Edits to a minibinder against the deamidase CheD

The surface covered by this 64-residue minibinder was a patch of β-strands and neighbouring loops on the probable chemoreceptor glutamine deamidase CheD from Pseudomonadota. All structures and outcomes described here were predicted by a structural model, and although plausible, none was checked by experiment.

Target sequence: MPRHRLPGDGTPGRGKAVRRHNPLNNGLPRRVLHPGEYYCSRGPMVLSTLLGSCVSVCLYDERAGAMGMNHFLLAERRHDRTPLLSSEAGRYGIHAMELLVNRLLALGAQRRSLRAKAFGGANVLGVHASATEPAYRIGEVNVGFVREFLARDGIPLVAEDLGGSCARQVHFTSPDYAVYLRRIRSQVDQVAAEEQRYLDRSLIERDRRGSKAPIDYW

Starting binder: MKDIDEDYTDEELKEILESLKKEFDSVELLEKDGNEFYVFRGKDGRKLTIMIFDNELYEVDGER

Backbone model:
């Protein structure tokens, strides 16, 4: 189903619907992020993603005119009592956030000026980590991590829609840094399948690094 | 996605908007780039912005 249509906006070249790159009908270029990806820009543009159990953190520095978005999924070992930000899961989350933050800094952002919006973390993968990694679960780790990381780093979380049971389509746009959120019920299985594949690959990479170089990233 | 529709029917959208009108104290209708925006405001300072595009309903969290 096409989610967009020509707006009747007077674009004389009659770009086909496929040439309109965002469903917000604002004419801005659009980039879609898949699990594990991040992107930063000095805009103006739209960053889009589709979230099930994954989370997306949208960071921006209004003064610098820079924004970025990521898309990641954490899993925690069952019965792990390690504090979240010191845990294996937290280490991966911190890495995902540092990639996003550092790229924004390279674009001229300042840490003290960053603000955040966060979305996702629905219970669409909640019944299992895959059959190949039964020692892991999703639980509330993604939502908890986002809150704890942003609080520790002093980045205000100014908007959020986290948890629940529905997939989310998210569009983060500049230069107003608005987020357009649509809740989706009909694609939950497809979203979950993509996220499960990403999770399985991520867990395999964790085990390989753990066996070769058991490094504790603090 | 055969019988599962993520878009709301016109009747469903009407019901949602009417429910929001009861929950909030005022609503302002704006139009931008062919999209309809409904800005609901409560006396307590709450603000909810809804954009409707092609019967898709978006909650919009813009600047404050």
């Amino acid at each position: 189903m096409p989610r967009h249509r020509l707006p009747g906006d007077g674009t004389p070249g009659r770009g086909k619907a496929v040439r309109r790159h965002n469903p917000l009908n604002n004419g801005l270029p659009r980039r879609v992020l898949h699990p594990g990806e991040y992107y930063c820009s000095r805009g103006p543009m739209v960053l889009s993603t589709l979230l099930g159990s994954c989370v997306s953190v949208c960071l921006y520095d209004e003064r610098a005119g820079a924004m970025g978005m990521n898309h990641f999924l954490l899993a925690e070992r069952r019965h792990d009592r390690t504090p979240l930000l010191s845990s294996e899961a937290g280490r991966y989350g911190i890495h995902a956030m540092e990639l996003l933050v550092n790229r924004l800094l390279a674009l001229g952002a300042q840490r003290r000026s960053l603000r955040a919006k966060a979305f996702g973390g629905a219970n669409v993968l909640g019944v299992h980590a895959s059959a190949t990694e039964p020692a892991y679960r999703i639980g509330e780790v993604n939502v908890g991590f986002v809150r704890e990381f942003l609080a520790r780093d002093g980045i205000p979380l100014v908007a959020e829609d986290l948890g629940g049971s529905c997939a989310r389509q998210v569009h983060f746009t500049s230069p107003d840094y608005a987020v357009y959120l649509r809740r989706i019920r009909s694609q939950v299985d497809q979203v979950a399948a993509e996220e499960q594949r990403y999770l399985d690959r991520s867990l395999i990479e964790r085990d390989r690094r753990g066996s070769k170089a058991p490094i504790d990233y603090w | 996605m055969k019988d599962i529709d993520e878009d709301y029917t016109d009747e469903e959208l009407k019901e949602i908007l009417e429910s929001l009108k009861k929950e909030f104290d005022s609503v302002e209708l704006l139009e931008k780039d062919g999209n309809e925006f409904y800005v609901f405001r409560g006396k307590d300072g709450r603000k909810l912005t809804i954009m409707i595009f092609d019967n898709e309903l978006y909650e919009v969290d813009g600047e404050r």

Initially, the binder's fourth strand paired through Glu59 and Asp61 with the backbone of target Leu181 and Val179. Binder Phe37, Met51, Tyr58 and Val60 gathered around target Tyr180, while acidic side chains met target Lys117, Arg182 and Arg183. Each mutant was made from, and compared with, the parent sequence, meaning the best design up to that point.

The first mutant had asparagine in place of Asp33, a binder loop residue with no lasting target contact. The modelled interface improved, and the edit was kept. The binder shifted, and Asn33 rested against target Asn25 and hydrogen-bonded to it through its backbone. A neutral amide may have suited this polar loop better than a charge.

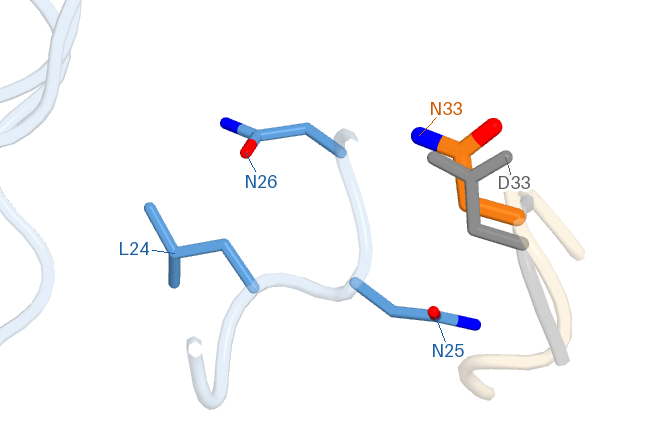
Asparagine in place of Asp33 near target Leu24, Asn25 and Asn26, with the old side chain gray, the new one orange and target residues blue. Only one of the repeated predictions is pictured each time, with dashes for its possible hydrogen bonds; a bond that most other predictions lack is treated as absent in the text.

Next came asparagine in place of Asp3, threonine in place of Glu59 and aspartate in place of Gly62. In the loops, Asp3 had touched target Arg20 and Gly62 had no steady partner; Glu59 had formed a salt bridge with target Arg183 but lay near target Asp161. The combination was predicted to be helpful and entered the parent sequence. Thr59 retained the strand pairing and added a hydrogen bond to the backbone of target Leu181, Asn3 lost contact, and Asp62 only grazed the target. The backbone of binder Glu63 now bonded to target Lys117. Relief of repulsion from Asp161 may have contributed, though no edit was tested alone.

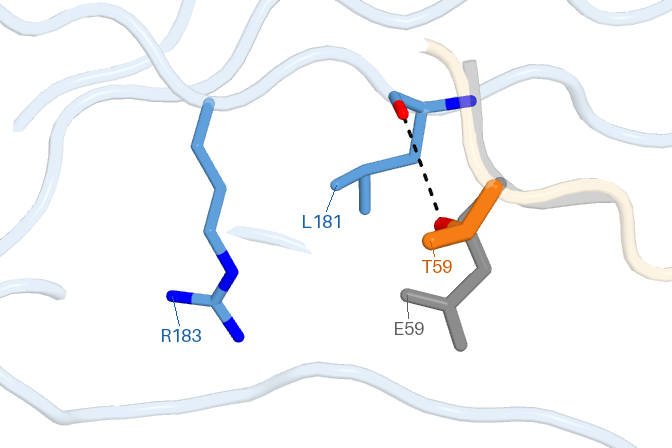
Threonine in place of Glu59, with target Leu181 and Arg183.

Serine in place of Asp61 altered a strand residue that had paired with target Val179, touched Ala159 and formed a salt bridge with Lys117. The modelled interface deteriorated sharply, and the edit was dropped. Ser61 held none of these contacts, and binder Asp7 and Asn33 also lost theirs as the binder moved. The aspartate probably helped keep the strand seated.

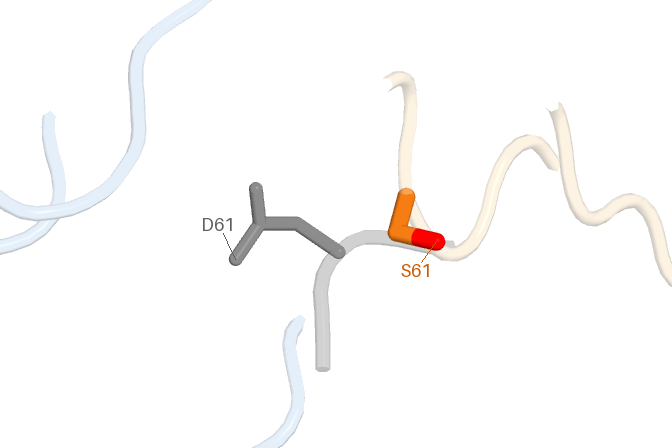
Serine in place of Asp61, with the old binder laid onto the new pose.

On the third strand, arginine in place of Phe53 removed a ring that had lain against target Pro23. This was predicted to be harmful, so phenylalanine stayed. Arg53 bonded to the Pro23 backbone and leaned on target Asn25, which binder Asn33 no longer packed against. A flat, nonpolar ring was probably the better match for proline.

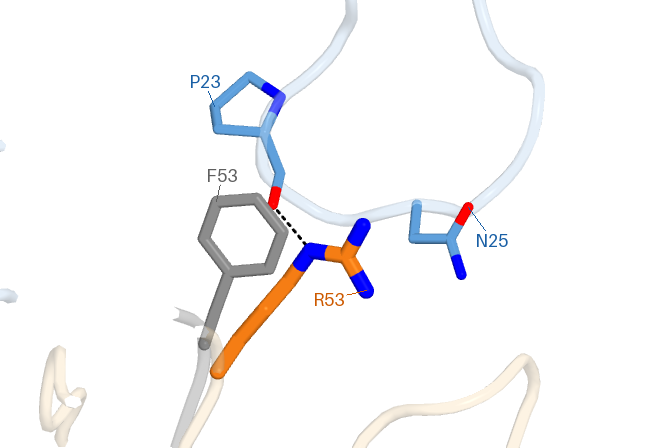
Arginine in place of Phe53, with target Pro23 and Asn25.

Tyrosine in place of Arg64 changed the binder's C-terminal residue, which had made a salt bridge with target Glu62 and a backbone hydrogen bond to target Arg115. The modelled interface deteriorated, and the mutant was discarded. Tyr64 found no stable partner, and binder Glu63 lost its bond to target Lys117, suggesting that the bulky ring left the tail poorly anchored.

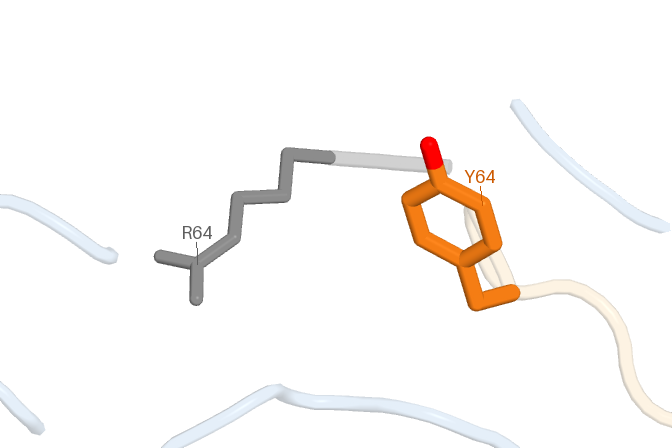
Tyrosine in place of Arg64, with the old binder superposed on the new pose.

Another mutant carried asparagine in place of Asp62, a loop residue that had only brushed target Lys117 and Ala178. It was predicted to be harmless but offered no gain and was not adopted. Asn62 made the same faint contacts, so the charge seemed to matter little.

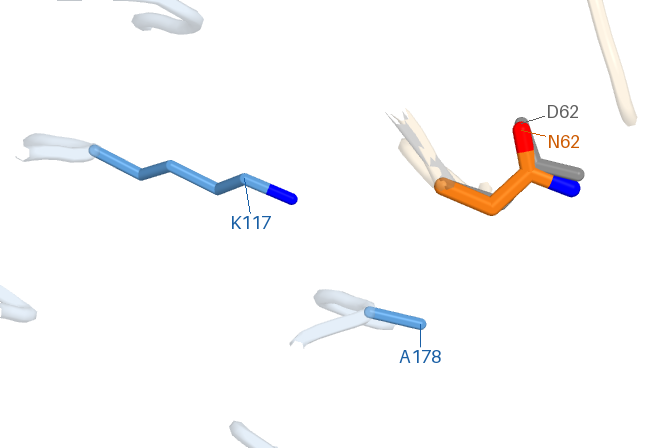
Asparagine in place of Asp62, with target Lys117 and Ala178.

Isoleucine in place of Asp7 replaced a loop carboxylate that had paired with target Arg182. Predicted to be harmful, it was left out. Ile7 made no steady contact, and binder Asn33 stopped packing against target Asn25. The likely cost was the salt bridge, which a hydrocarbon side chain cannot form.

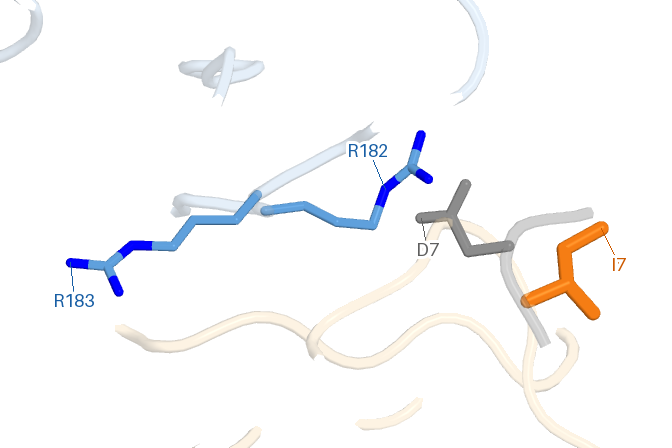
Isoleucine in place of Asp7, with target Arg182 and Arg183.

On the fourth strand, tyrosine in place of Leu57 enlarged a residue that had scarcely reached target Leu181 and Arg182. The modelled interface deteriorated, and leucine remained. Tyr57 was equally peripheral, so its own contacts did not explain the result, although binder Asn33 again lost its packing against target Asn25.

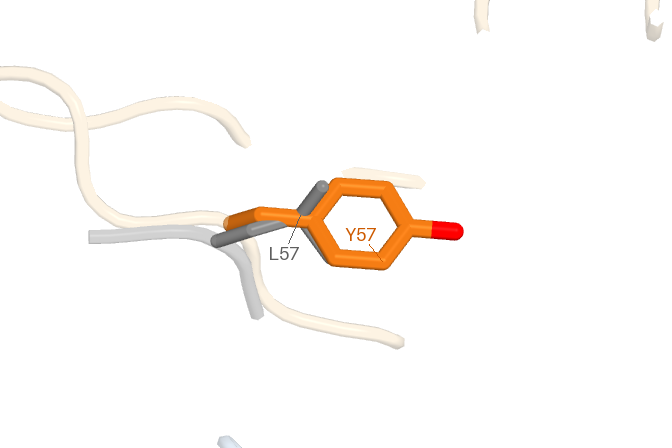
Tyrosine in place of Leu57 on the binder.

Aspartate in place of Glu56 shortened the adjacent side chain, which had lain along target Arg182 and formed a salt bridge with it. The edit was predicted to be harmful and was set aside. Asp56 still touched the arginine but lost the salt bridge, probably for lack of reach.

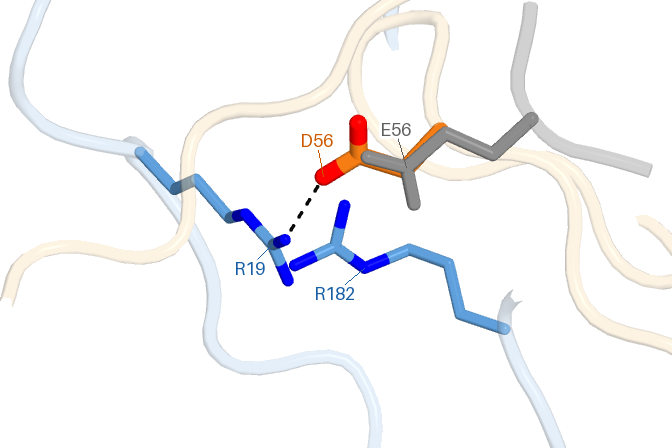
Aspartate in place of Glu56, with target Arg19 and Arg182.

Glutamate in place of Asp5 lengthened a loop residue at the fringe of target Arg19 and Arg182. The modelled interface was about as good as before, and the parent sequence stood. Glu5 merely skimmed Arg182, apparently gaining nothing from its length.

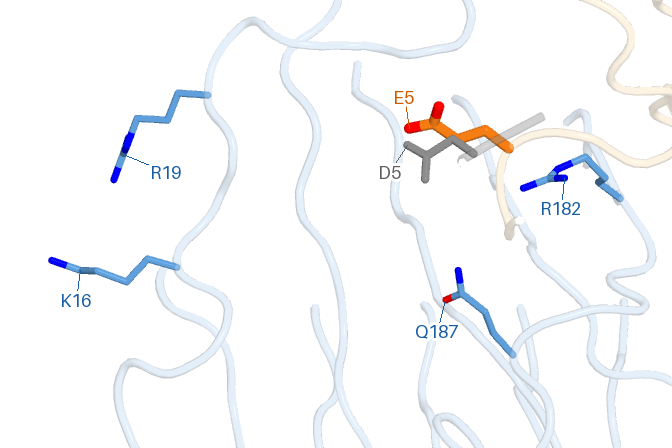
Glutamate in place of Asp5, with target Lys16, Arg19, Arg182 and Gln187.

On the second strand, histidine in place of Phe37 exchanged a ring that had rested on target Tyr180. The modelled interface improved, and this mutant became the parent sequence. His37 preserved the packing and added a hydrogen bond to Tyr180. In the shifted pose, binder Asn33 traded its earlier contacts for backbone pairing with target Asn25 and a hydrogen bond to Asn26. Histidine probably suited the tyrosine by being both aromatic and polar.

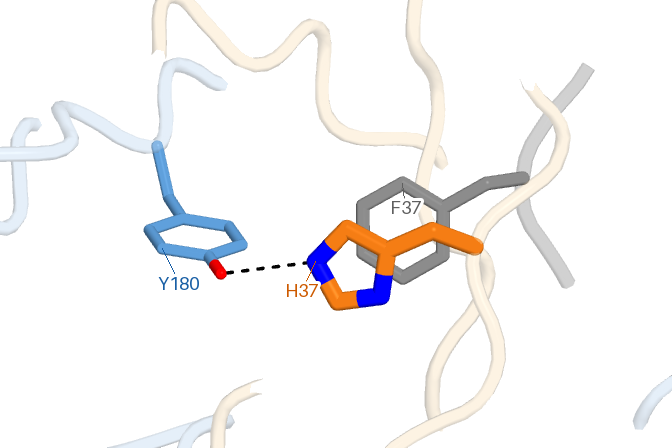
Histidine in place of Phe37, with target Tyr180.

One mutant combined serine in place of Asn55, proline in place of Val60 and leucine in place of Glu63. In the loops, Asn55 had no regular partner and the Glu63 backbone had bonded to target Lys117; Val60 had touched target Tyr180. The set was predicted to be very harmful and was rejected. The binder could no longer be placed reliably, leaving its contacts unknown. Proline, which lacks a backbone amide hydrogen, may have disrupted the fourth strand, but its effect was not isolated.

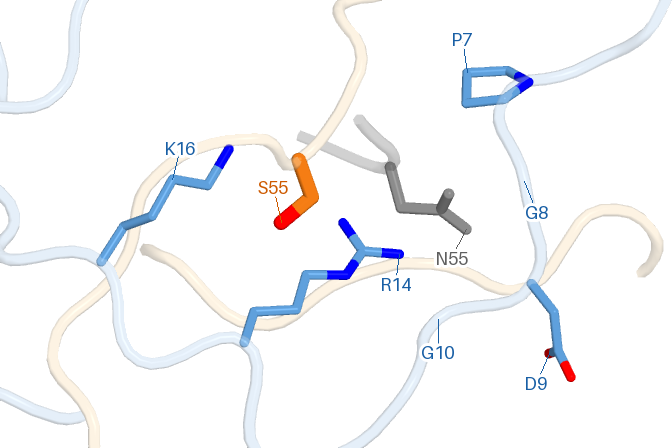
Serine in place of Asn55, laid onto the earlier pose, with target residues including Asp9, Arg14 and Lys16.

Glycine in place of Asp61 removed the side chain that had met target Lys117 and Ala159. The modelled interface deteriorated, so aspartate was retained. Gly61 kept the backbone bonds to target Lys117 and Val179 but lost the salt bridge and packing, and the binder's tail shed contacts too. As with serine, the aspartate side chain seemed to have steadied more than its own position.

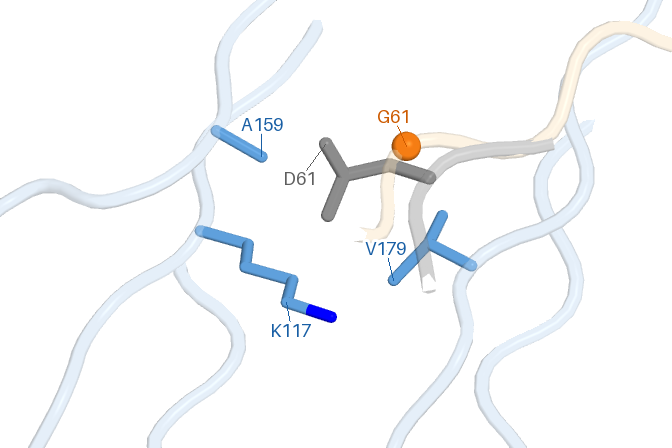
Glycine in place of Asp61, with target Lys117, Ala159 and Val179.

Aspartate in place of Glu6 shortened a loop residue that had touched target Ile184 and hydrogen-bonded to Ser186. This was predicted to be harmless, without benefit, and was not carried forward. Asp6 bonded to target Arg182, Arg185 and Ser186, while binder Glu56 lost its salt bridge. The gains and the loss may have cancelled.

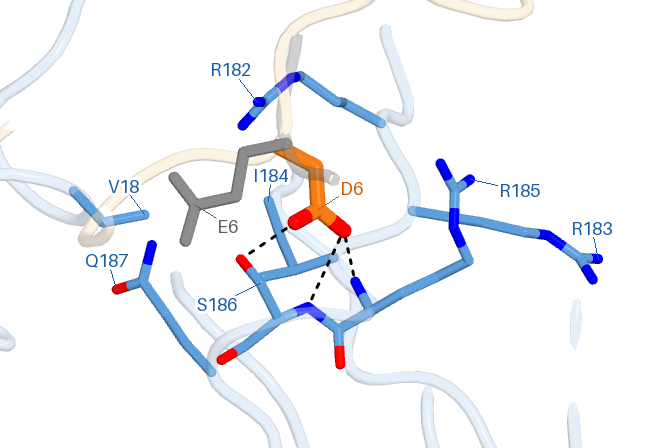
Aspartate in place of Glu6, with target Val18 and Arg182 through Gln187.

Tryptophan in place of Asp5, isoleucine in place of Val27 and asparagine in place of Arg64 were tried together. Asp5 had grazed target Arg185 and Ser186, Val27 on the first strand had no steady contact, and Arg64 had paired with target Glu62. The modelled interface neither improved nor deteriorated, and the parent sequence was kept. Trp5 lay against target His21, Ile27 stayed uninvolved, and Asn64 hydrogen-bonded to target Tyr60, Lys117 and Asp176. The new contacts perhaps offset the salt bridges lost at binder positions 61 and 64.

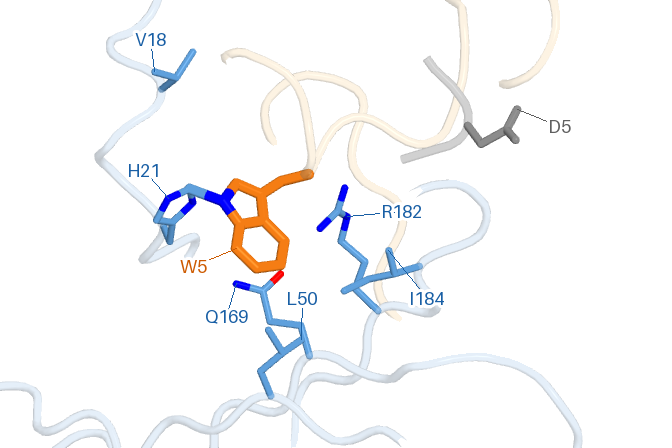
Tryptophan in place of Asp5, with the old binder laid onto the new pose near target His21, Arg182 and Ile184.

A further mutant had glutamate in place of Lys32, valine in place of Asn35 and phenylalanine in place of His37. These strand residues had, respectively, formed a salt bridge with target Asp176, bonded to the backbone of target Pro23 and bonded to target Tyr180. Together the edits were predicted to be harmful, and none was kept. Glu32 lost contact, Val35 touched Pro23 without bonding, Phe37 hardly reached Tyr180, and binder Asn33 lost hydrogen bonds. Charge repulsion and a broken polar network were plausible causes, but the edits' shares could not be separated.

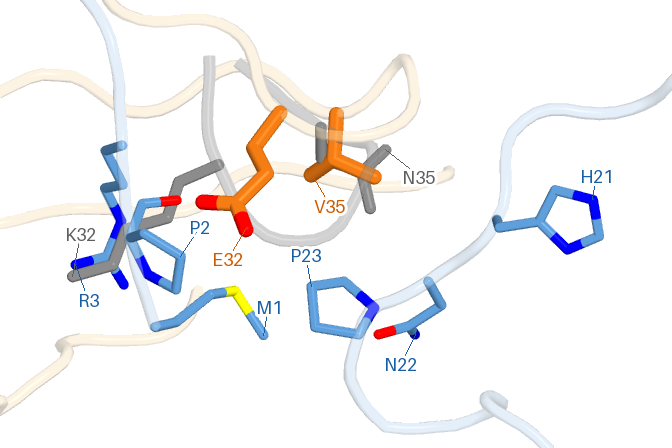
Valine in place of Asn35 and glutamate in place of Lys32, with the old binder laid onto the new pose and target residues including His21, Asn22 and Pro23.

The best design overall was the mutant that introduced His37, which also carried Asn3, Asn33, Thr59 and Asp62. Its interface was confidently modelled and greatly improved over the start.

Final binder: MKNIDEDYTDEELKEILESLKKEFDSVELLEKNGNEHYVFRGKDGRKLTIMIFDNELYTVDDER

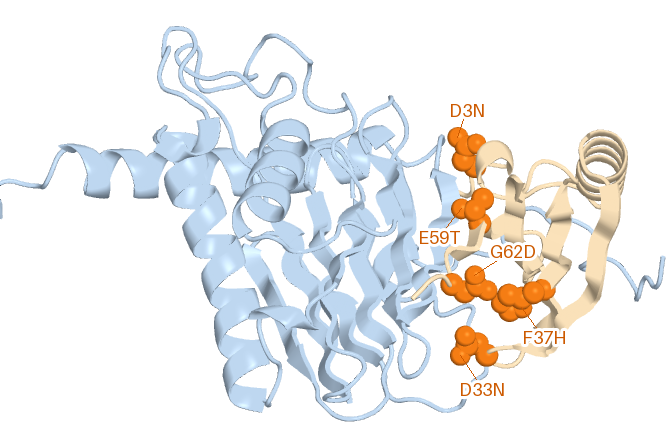
The final complex, with the target pale blue, the binder pale orange and side chains that differ from the start as orange spheres.

The predictions favored a binder whose strand paired with target Val179 and Leu181 through positions 61 and 59, with aspartate at 61 facing target Lys117. Threonine at 59 was favored only as part of a group of edits. Around target Tyr180 and Pro23, the preferred design packed Met51, Phe53, Tyr58 and Val60 beside a hydrogen-bonding histidine at 37 and a neutral amide at 33. It also matched the surrounding charges, with binder Glu56 reaching target Arg182, Asp7 and Asp54 meeting target Arg14, Lys32 meeting target Asp176 and Arg64 meeting target Glu62, although some salt bridges appeared replaceable when other contacts formed. The predictions disfavored shrinking the side chain at 56 or 61, as well as isoleucine at 7, arginine at 53 and tyrosine at 57 or 64. On the weaker evidence of combined edits, they also argued against proline in the pairing strand and against disrupting the polar contacts at 32, 35 and 37.